Mutation notes on a minibinder against dUTPase

The target was deoxyuridine 5'-triphosphate nucleotidohydrolase (dUTPase).

Target sequence: MEIKIKTAPGAQMPQYSTAESAGADVHAYLDKPMVCPAGGWIAVPTGVFLEIPAGYEVQVRPRSGLALRHGITVLNAPGTIDSDYRGELKIVLINHSKQDYTITHGDRIAQLVAARVEKIQFTPTEQIGSSPRGEGGFGSTGK

Starting binder sequence: RMITVKEFRAKFAELMELAEKYGDNPRYQELLDKYEDRAAPDLNEIAAQMEELLAILREEAAQ

The predicted pose of the binder on its target:
Amino acid sequence: MEIKIKTAPGAQMPQYSTAESAGADVHAYLDKPMVCPAGGWIAVPTGVFLEIPAGYEVQVRPRSGLALRHGITVLNAPGTIDSDYRGELKIVLINHSKQDYTITHGDRIAQLVAARVEKIQFTPTEQIGSSPRGEGGFGSTGK
Amino acid sequence: RMITVKEFRAKFAELMELAEKYGDNPRYQELLDKYEDRAAPDLNEIAAQMEELLAILREEAAQ
């Protein structure tokens, strides 16, 4: 699929690190280093703007390496970028470690994954049927 | 279910404690490198990756 992209001057184009990568790396766009405090979070600009086709979303996913080595994840993962959003993509990083972590311009901070979105038509009902998988939840008995 | 932030942070703290002692383990390093560029869908996937790393380090700690 095709997504139109605009980048601010000096921003890096998102890019897959391998042919088999599920997500494209997105990079920090900073004029100076930004500290993510221990236990806290920051919103990191990317200089990237997307035109996502209707019927799709782009998910923001954490990089496993950043999480496993430094405890840095994406606060709202998987974060949905709706198809009508035109603003700068910002990545909310959360620091699960006990040490401050410094983000520098050009650091790979998250990955973007395109996904198809199905629209739900909700049909109201007063009762919901049982299923074998639903036995652990709430529900009717004796049916 | 989704792992809580408290549970996730406790798991990460244990990982860092064991990695300080046993992080030279080549199986641990190889698995870390395997995951380096992985796009995890959520905290549960990262927690599962941490548990794989912990299993290696706990095994060495028990020797």

All structures and binding effects described here were computed, not measured.

Step 1. If E36R/D42R were tested, it should come out behind the starting design, which served as the baseline. Binder Glu36, in helix 2, had formed salt bridges with target Arg63 and Arg69. Arg36 kept only the backbone hydrogen bond to target Gly65. Binder loop position 42 hardly reached the target with either side chain. Putting a positive charge beside the target's arginines was the likely cost, though the mutations were not separated. Neither was kept.

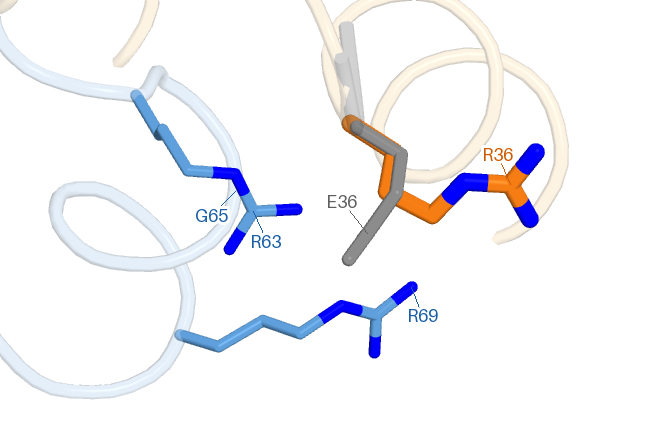
E36R with target Arg63, Gly65 and Arg69, showing the old side chain in gray, the new one in orange and target residues in blue. Dashes in these pictures mark polar contacts in a single prediction; the discussion ignores those that don't recur across predictions.

Step 2. On this prediction, F12L/D42M would make binding much weaker. Binder Phe12, in helix 1, had rested against target Arg69, His70, Gly71 and Ser97. The variant could not be placed reliably on the target, so its contacts were unknown. Since binder Asp42 had made little contact, loss of the aromatic ring was the stronger suspect. The baseline stayed.

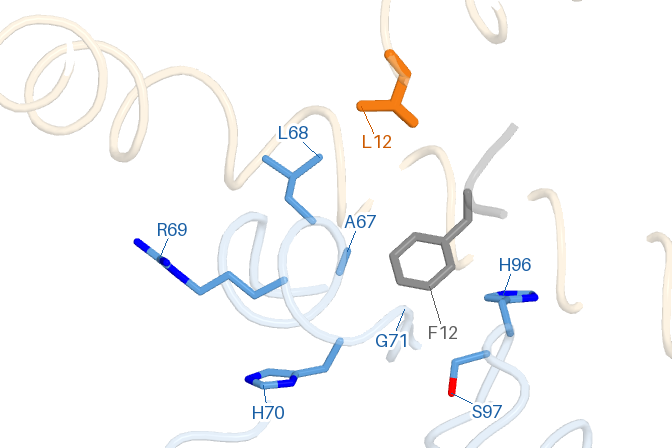
F12L, overlaid on the baseline pose, with target Arg69, His70, Gly71 and Ser97.

Step 3. Against the target, D37Q/P41D was predicted to make an essentially unchanged binder. In the binder's loop, Gln37 gave up the salt bridges from Asp37 to target Arg63 and Arg108, but also removed a negative charge near target Asp25. It hydrogen-bonded to target Ser17 and kept its backbone bond to target Gln111. Binder Asp41 gained a salt bridge with target Arg61, which proline had only grazed. Gains and losses may have cancelled, and the pair was not adopted.

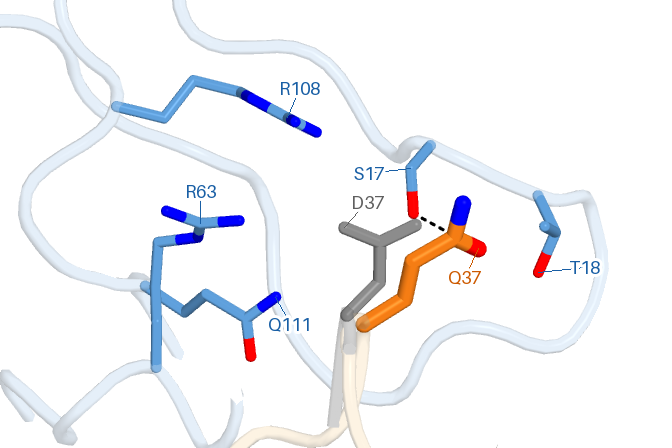
D37Q with target Ser17, Arg63, Arg108 and Gln111.

Step 4. If V5R/K34E were tested, it should come out ahead of the baseline. In binder helix 1, Val5 had only brushed target His96, whereas the longer Arg5 lay against target Ile94. Binder position 34, in helix 2, had no lasting target contact before or after. Binder Asp37 also no longer sat close to the like charge of target Asp25. Either the added packing or the eased repulsion could have helped, and neither mutation could be credited alone. Both entered the baseline.

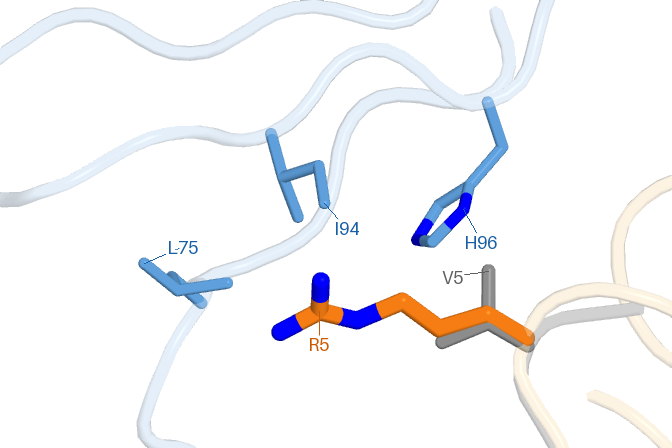
V5R with target Leu75, Ile94 and His96.

Step 5. On this prediction, A39S would make binding stronger. Binder Ala39, in the loop, had touched target Arg61 and Gln111, with a backbone hydrogen bond to the latter. Ser39 lost the Arg61 contact but stayed against Gln111 and hydrogen-bonded to it through its side chain. Binder Ile46 also gained contact with target Ser64. A hydroxyl seemed to suit this polar site by offering the glutamine a partner with little extra bulk. A39S was carried forward.

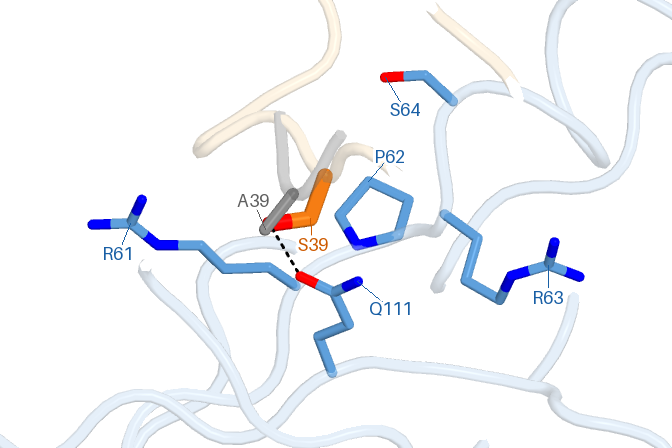
A39S with target Arg61, Ser64 and Gln111.

Step 6. Against the target, F12Q was predicted to make a far worse binder. Binder Gln12 still reached target Gly71 and Ser97 but no longer covered Arg69 and His70, and binder Arg9 lost its packing against target Gly39. This single mutation tied the loss to position 12, where a flexible amide probably could not replace the broad nonpolar face of the ring. Phe12 was retained.

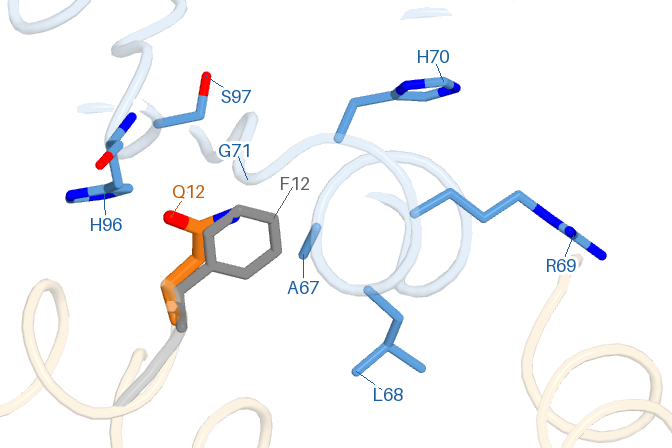
F12Q with target Arg69, His70, Gly71 and Ser97.

Step 7. If Y35F/D37L were tested, it should fall far behind the baseline. Binder position 35, in helix 2, leaned on target Leu68 with or without its hydroxyl. Binder Leu37 held no stable contact, losing the salt bridge to target Arg108 and the backbone bond to target Gln111. Nearby backbone hydrogen bonds went too, from binder Glu36 to target Arg63 and from binder Arg38 to target Ser64, despite some new packing. This suggested that leucine had unsettled the loop in its polar surroundings, although Y35F could have contributed. Both were dropped.

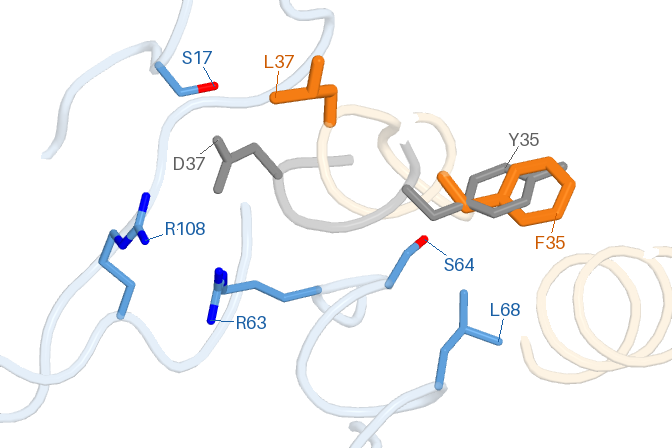
Y35F/D37L with target Arg63, Ser64, Leu68 and Arg108.

Step 8. On this prediction, L53T would leave binding about the same. Binder Leu53, in helix 3, had touched target Leu68, and the shorter threonine did not hold that contact. Binder Tyr35 meanwhile gained contact with target Ser64. Leu53 may have been dispensable because other binder side chains also covered target Leu68. The baseline kept leucine.

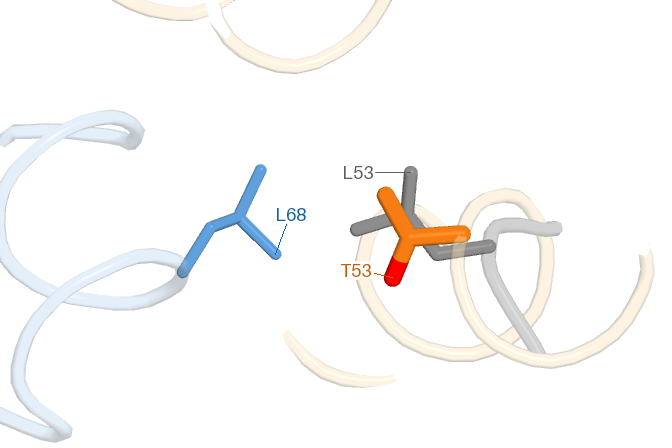
L53T with target Leu68.

Step 9. Against the target, F12H/Q49F made for a much worse binder in the prediction. Binder His12 hydrogen-bonded to the backbone of target Ala67, Leu68 and Gly71 but lost the packing against Arg69 and Ser97. In binder helix 3, Phe49 replaced the hydrogen bond from Gln49 to target Ser64 with simple packing. Binder Arg9 also lost its hold on target Gly39. The new hydrogen bonds apparently did not repay these losses, and the pair was discarded.

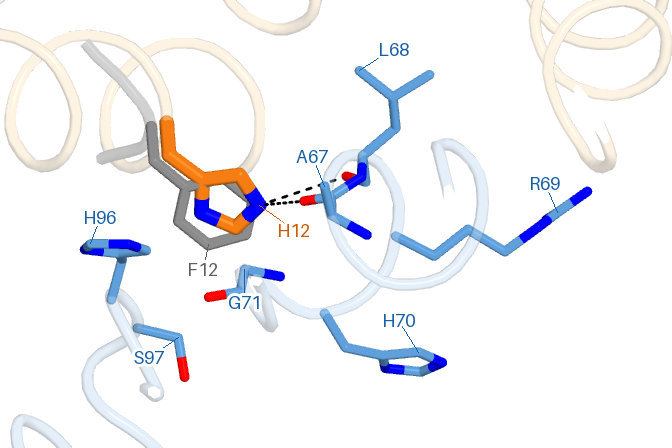
F12H with target Ala67, Leu68, Arg69, His70, Gly71 and Ser97.

Step 10. If F12Y/A40Y were tested, it should come out far behind the baseline. Binder Tyr12 kept most of the ring's contacts, losing the packing against target Arg69 while bonding to the backbone of Arg69 and Gly71. In the binder's loop, Tyr40 lay against target Ser64 but lacked the main-chain hydrogen bond that Ala40 had made to target Pro62. The bulky ring may have pushed the backbones apart, though either tyrosine could have caused the drop. Neither was kept.

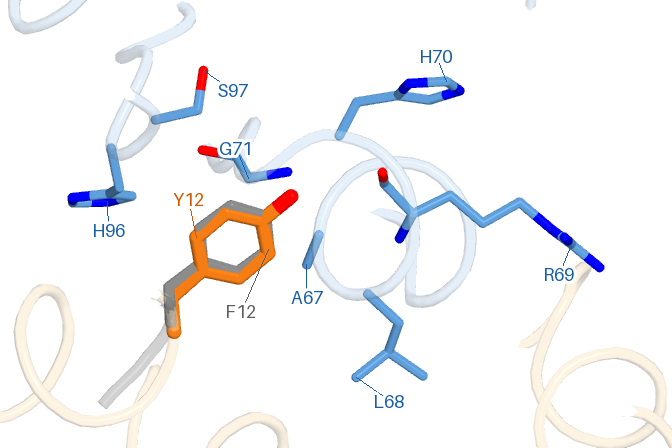
F12Y with target Arg69, His70, Gly71 and Ser97.

Step 11. On this prediction, D37Y/S39Y would weaken binding greatly. Binder Tyr37, like leucine earlier, lost the links to target Arg108 and Gln111. Binder Tyr39 rested against target Arg61 and Gln111 without the serine's hydrogen bond. Large rings seemed a poor exchange for short polar side chains in this loop, and the baseline stood.

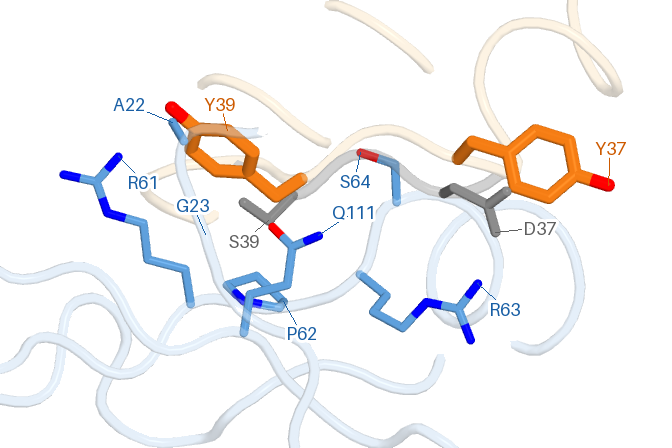
D37Y/S39Y with target Arg61, Pro62, Arg63, Ser64 and Gln111.

Step 12. Against the target, L32Y/L43V was expected to make a far poorer binder. Binder Leu32, in helix 2, had sat against target Leu68 and Arg69, and binder Leu43, in helix 3, against target Thr73. No dependable arrangement of the complex emerged, so contacts could not explain the result. Crowding by the larger Tyr32 was one possibility. The pair was set aside.

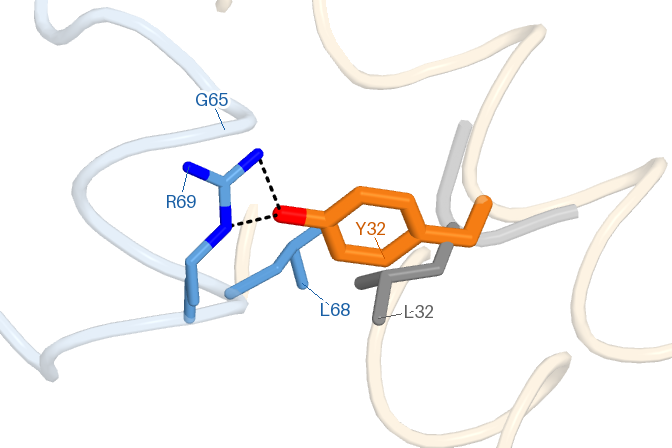
L32Y with target Gly65, Leu68 and Arg69.

Step 13. If D37E were tested, it should trail the baseline. Binder Glu37 preserved the salt bridge to target Arg108 and the backbone bond to target Gln111, but its longer side chain brought the carboxylate near target Asp25. Repulsion between the acids, a contact the current baseline avoided, was a plausible cause. Asp37 stayed.

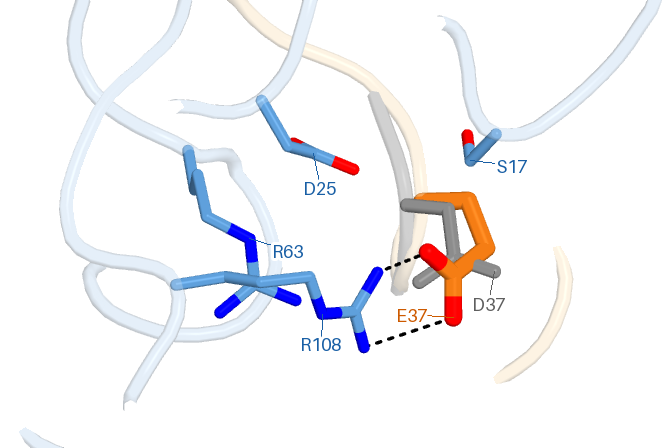
D37E with target Ser17, Asp25, Arg63 and Arg108.

Step 14. On this prediction, P41K/L43E would strengthen binding. Binder Pro41 had only skimmed the target, whereas Lys41 settled against target Arg61 and Pro78, presumably through its long hydrocarbon stem. Binder Glu43 kept the leucine's contact with target Thr73 and added hydrogen bonds to Thr73 and His96. Glutamate appeared to suit this patch by both covering it and pairing with its polar groups. The gain belonged to the pair, and both joined the baseline.

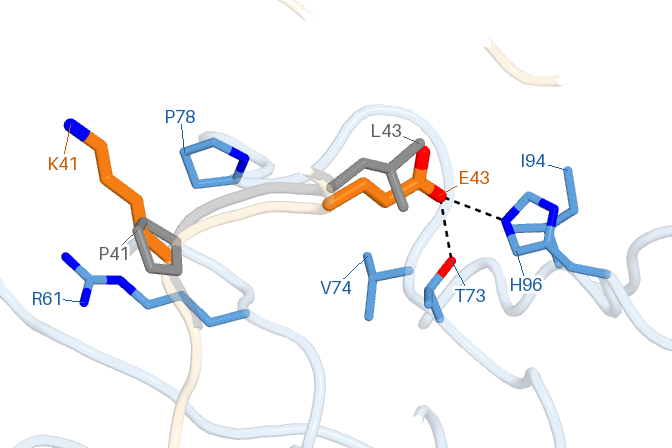
P41K/L43E with target Arg61, Thr73, Pro78 and His96.

Step 15. Against the target, E36D/E43L was predicted to make a worse binder. The shorter binder Asp36 still engaged target Gly65 and Arg69 but lost both the salt bridge and the backbone hydrogen bond to target Arg63. Returning binder position 43 to leucine removed the hydrogen bonds to target Thr73 and His96, and binder Ile46 lost contact with target Ser64. Either mutation could have accounted for the decline. Both glutamates were retained.

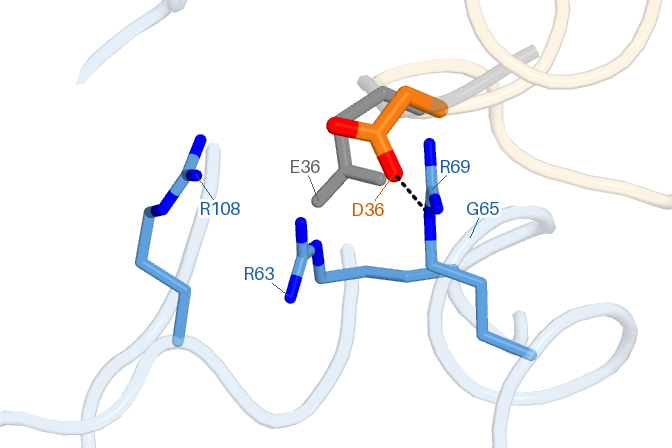
E36D with target Arg63, Gly65 and Arg69.

Step 16. If R9H/I46M were tested, it should land far behind the baseline. In binder helix 1, Arg9 had hydrogen-bonded to target His96 and the backbone of target Gly39, while His9 merely lay against His96. In binder helix 3, Met46 kept contact with target Ala67 and exchanged Ser64 for Pro62. Other helix 1 contacts shifted: binder Arg5 left target Ile94, binder Phe8 left target Thr73, and binder Phe12 traded target Arg69 for Ala67, Thr73 and His96. Arg9 may therefore have helped position the helix, though its effect was not isolated. Neither mutation was adopted.

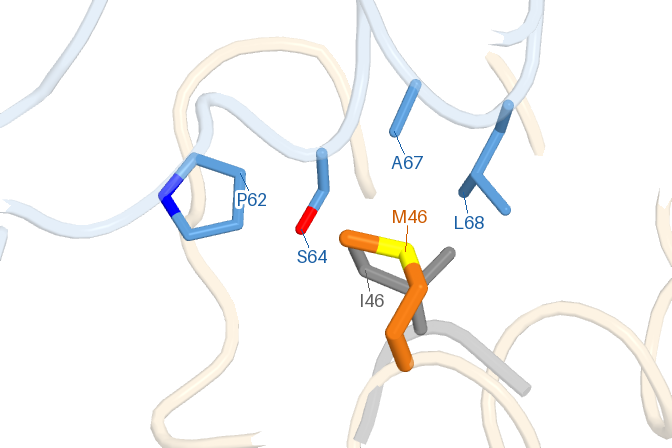
I46M with target Pro62, Ser64, Ala67 and Leu68.

Step 17. On this prediction, R5T/Q49E would make little difference to binding. Binder Thr5 lost the contact with target Ile94 and only grazed target His96. Binder Glu49 reproduced the glutamine's hydrogen bond to target Ser64 and its packing against target Leu68. Unless Glu49 had masked a loss, the Ile94 contact mattered less than step 4 might have suggested. The baseline was left as it was.

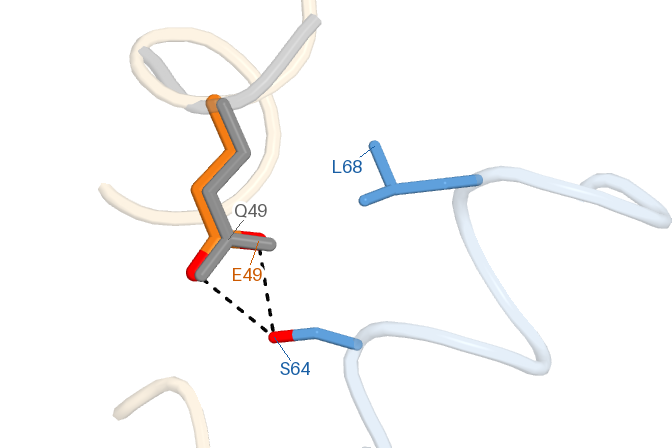
Q49E with target Ser64 and Leu68.

The best design carried V5R/K34E/A39S/P41K/L43E. It was predicted to bind far better than the starting design, and its interface was modelled with confidence.

Final binder sequence: RMITRKEFRAKFAELMELAEKYGDNPRYQELLDEYEDRSAKDENEIAAQMEELLAILREEAAQ

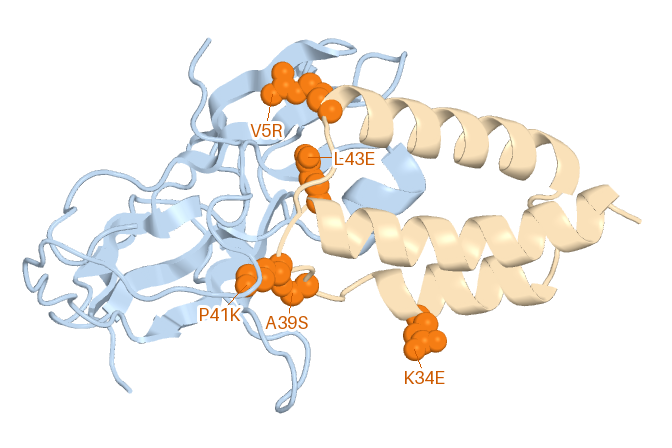
The final complex, with the target in pale blue, the binder in pale orange and the side chains that differ from the start as orange spheres.

The predictions favored a binder that met target Arg61 through Gly71 with a polar loop and flanking helices. In binder helix 1, they favored phenylalanine at 12 over target Arg69 to Gly71, and arginine at 9 reaching target Gly39 and His96. Every variant that replaced Phe12 fared far worse, although only glutamine was tried alone. Target Arg63, Arg69 and Arg108 were best met by acids of suitable length, glutamate at binder position 36 and aspartate at 37, with the latter clear of target Asp25. Glutamine at 37 was tolerated alongside P41D.

Further along the binder, the predictions favored serine at 39 for target Gln111, a small alanine at 40 with its backbone bonded to target Pro62, and Lys41 together with Glu43, which reached target Thr73 and His96. The best design kept nonpolar cover over target Leu68, including binder Leu32, while binder positions 5 and 53 appeared more forgiving. The changes to avoid, mostly judged from paired mutations, were replacing binder Phe12 or Arg9, reversing the charge or shortening the side chain at 36, putting leucine at 37, and introducing aromatic rings at 32, 37, 39, 40 or 49.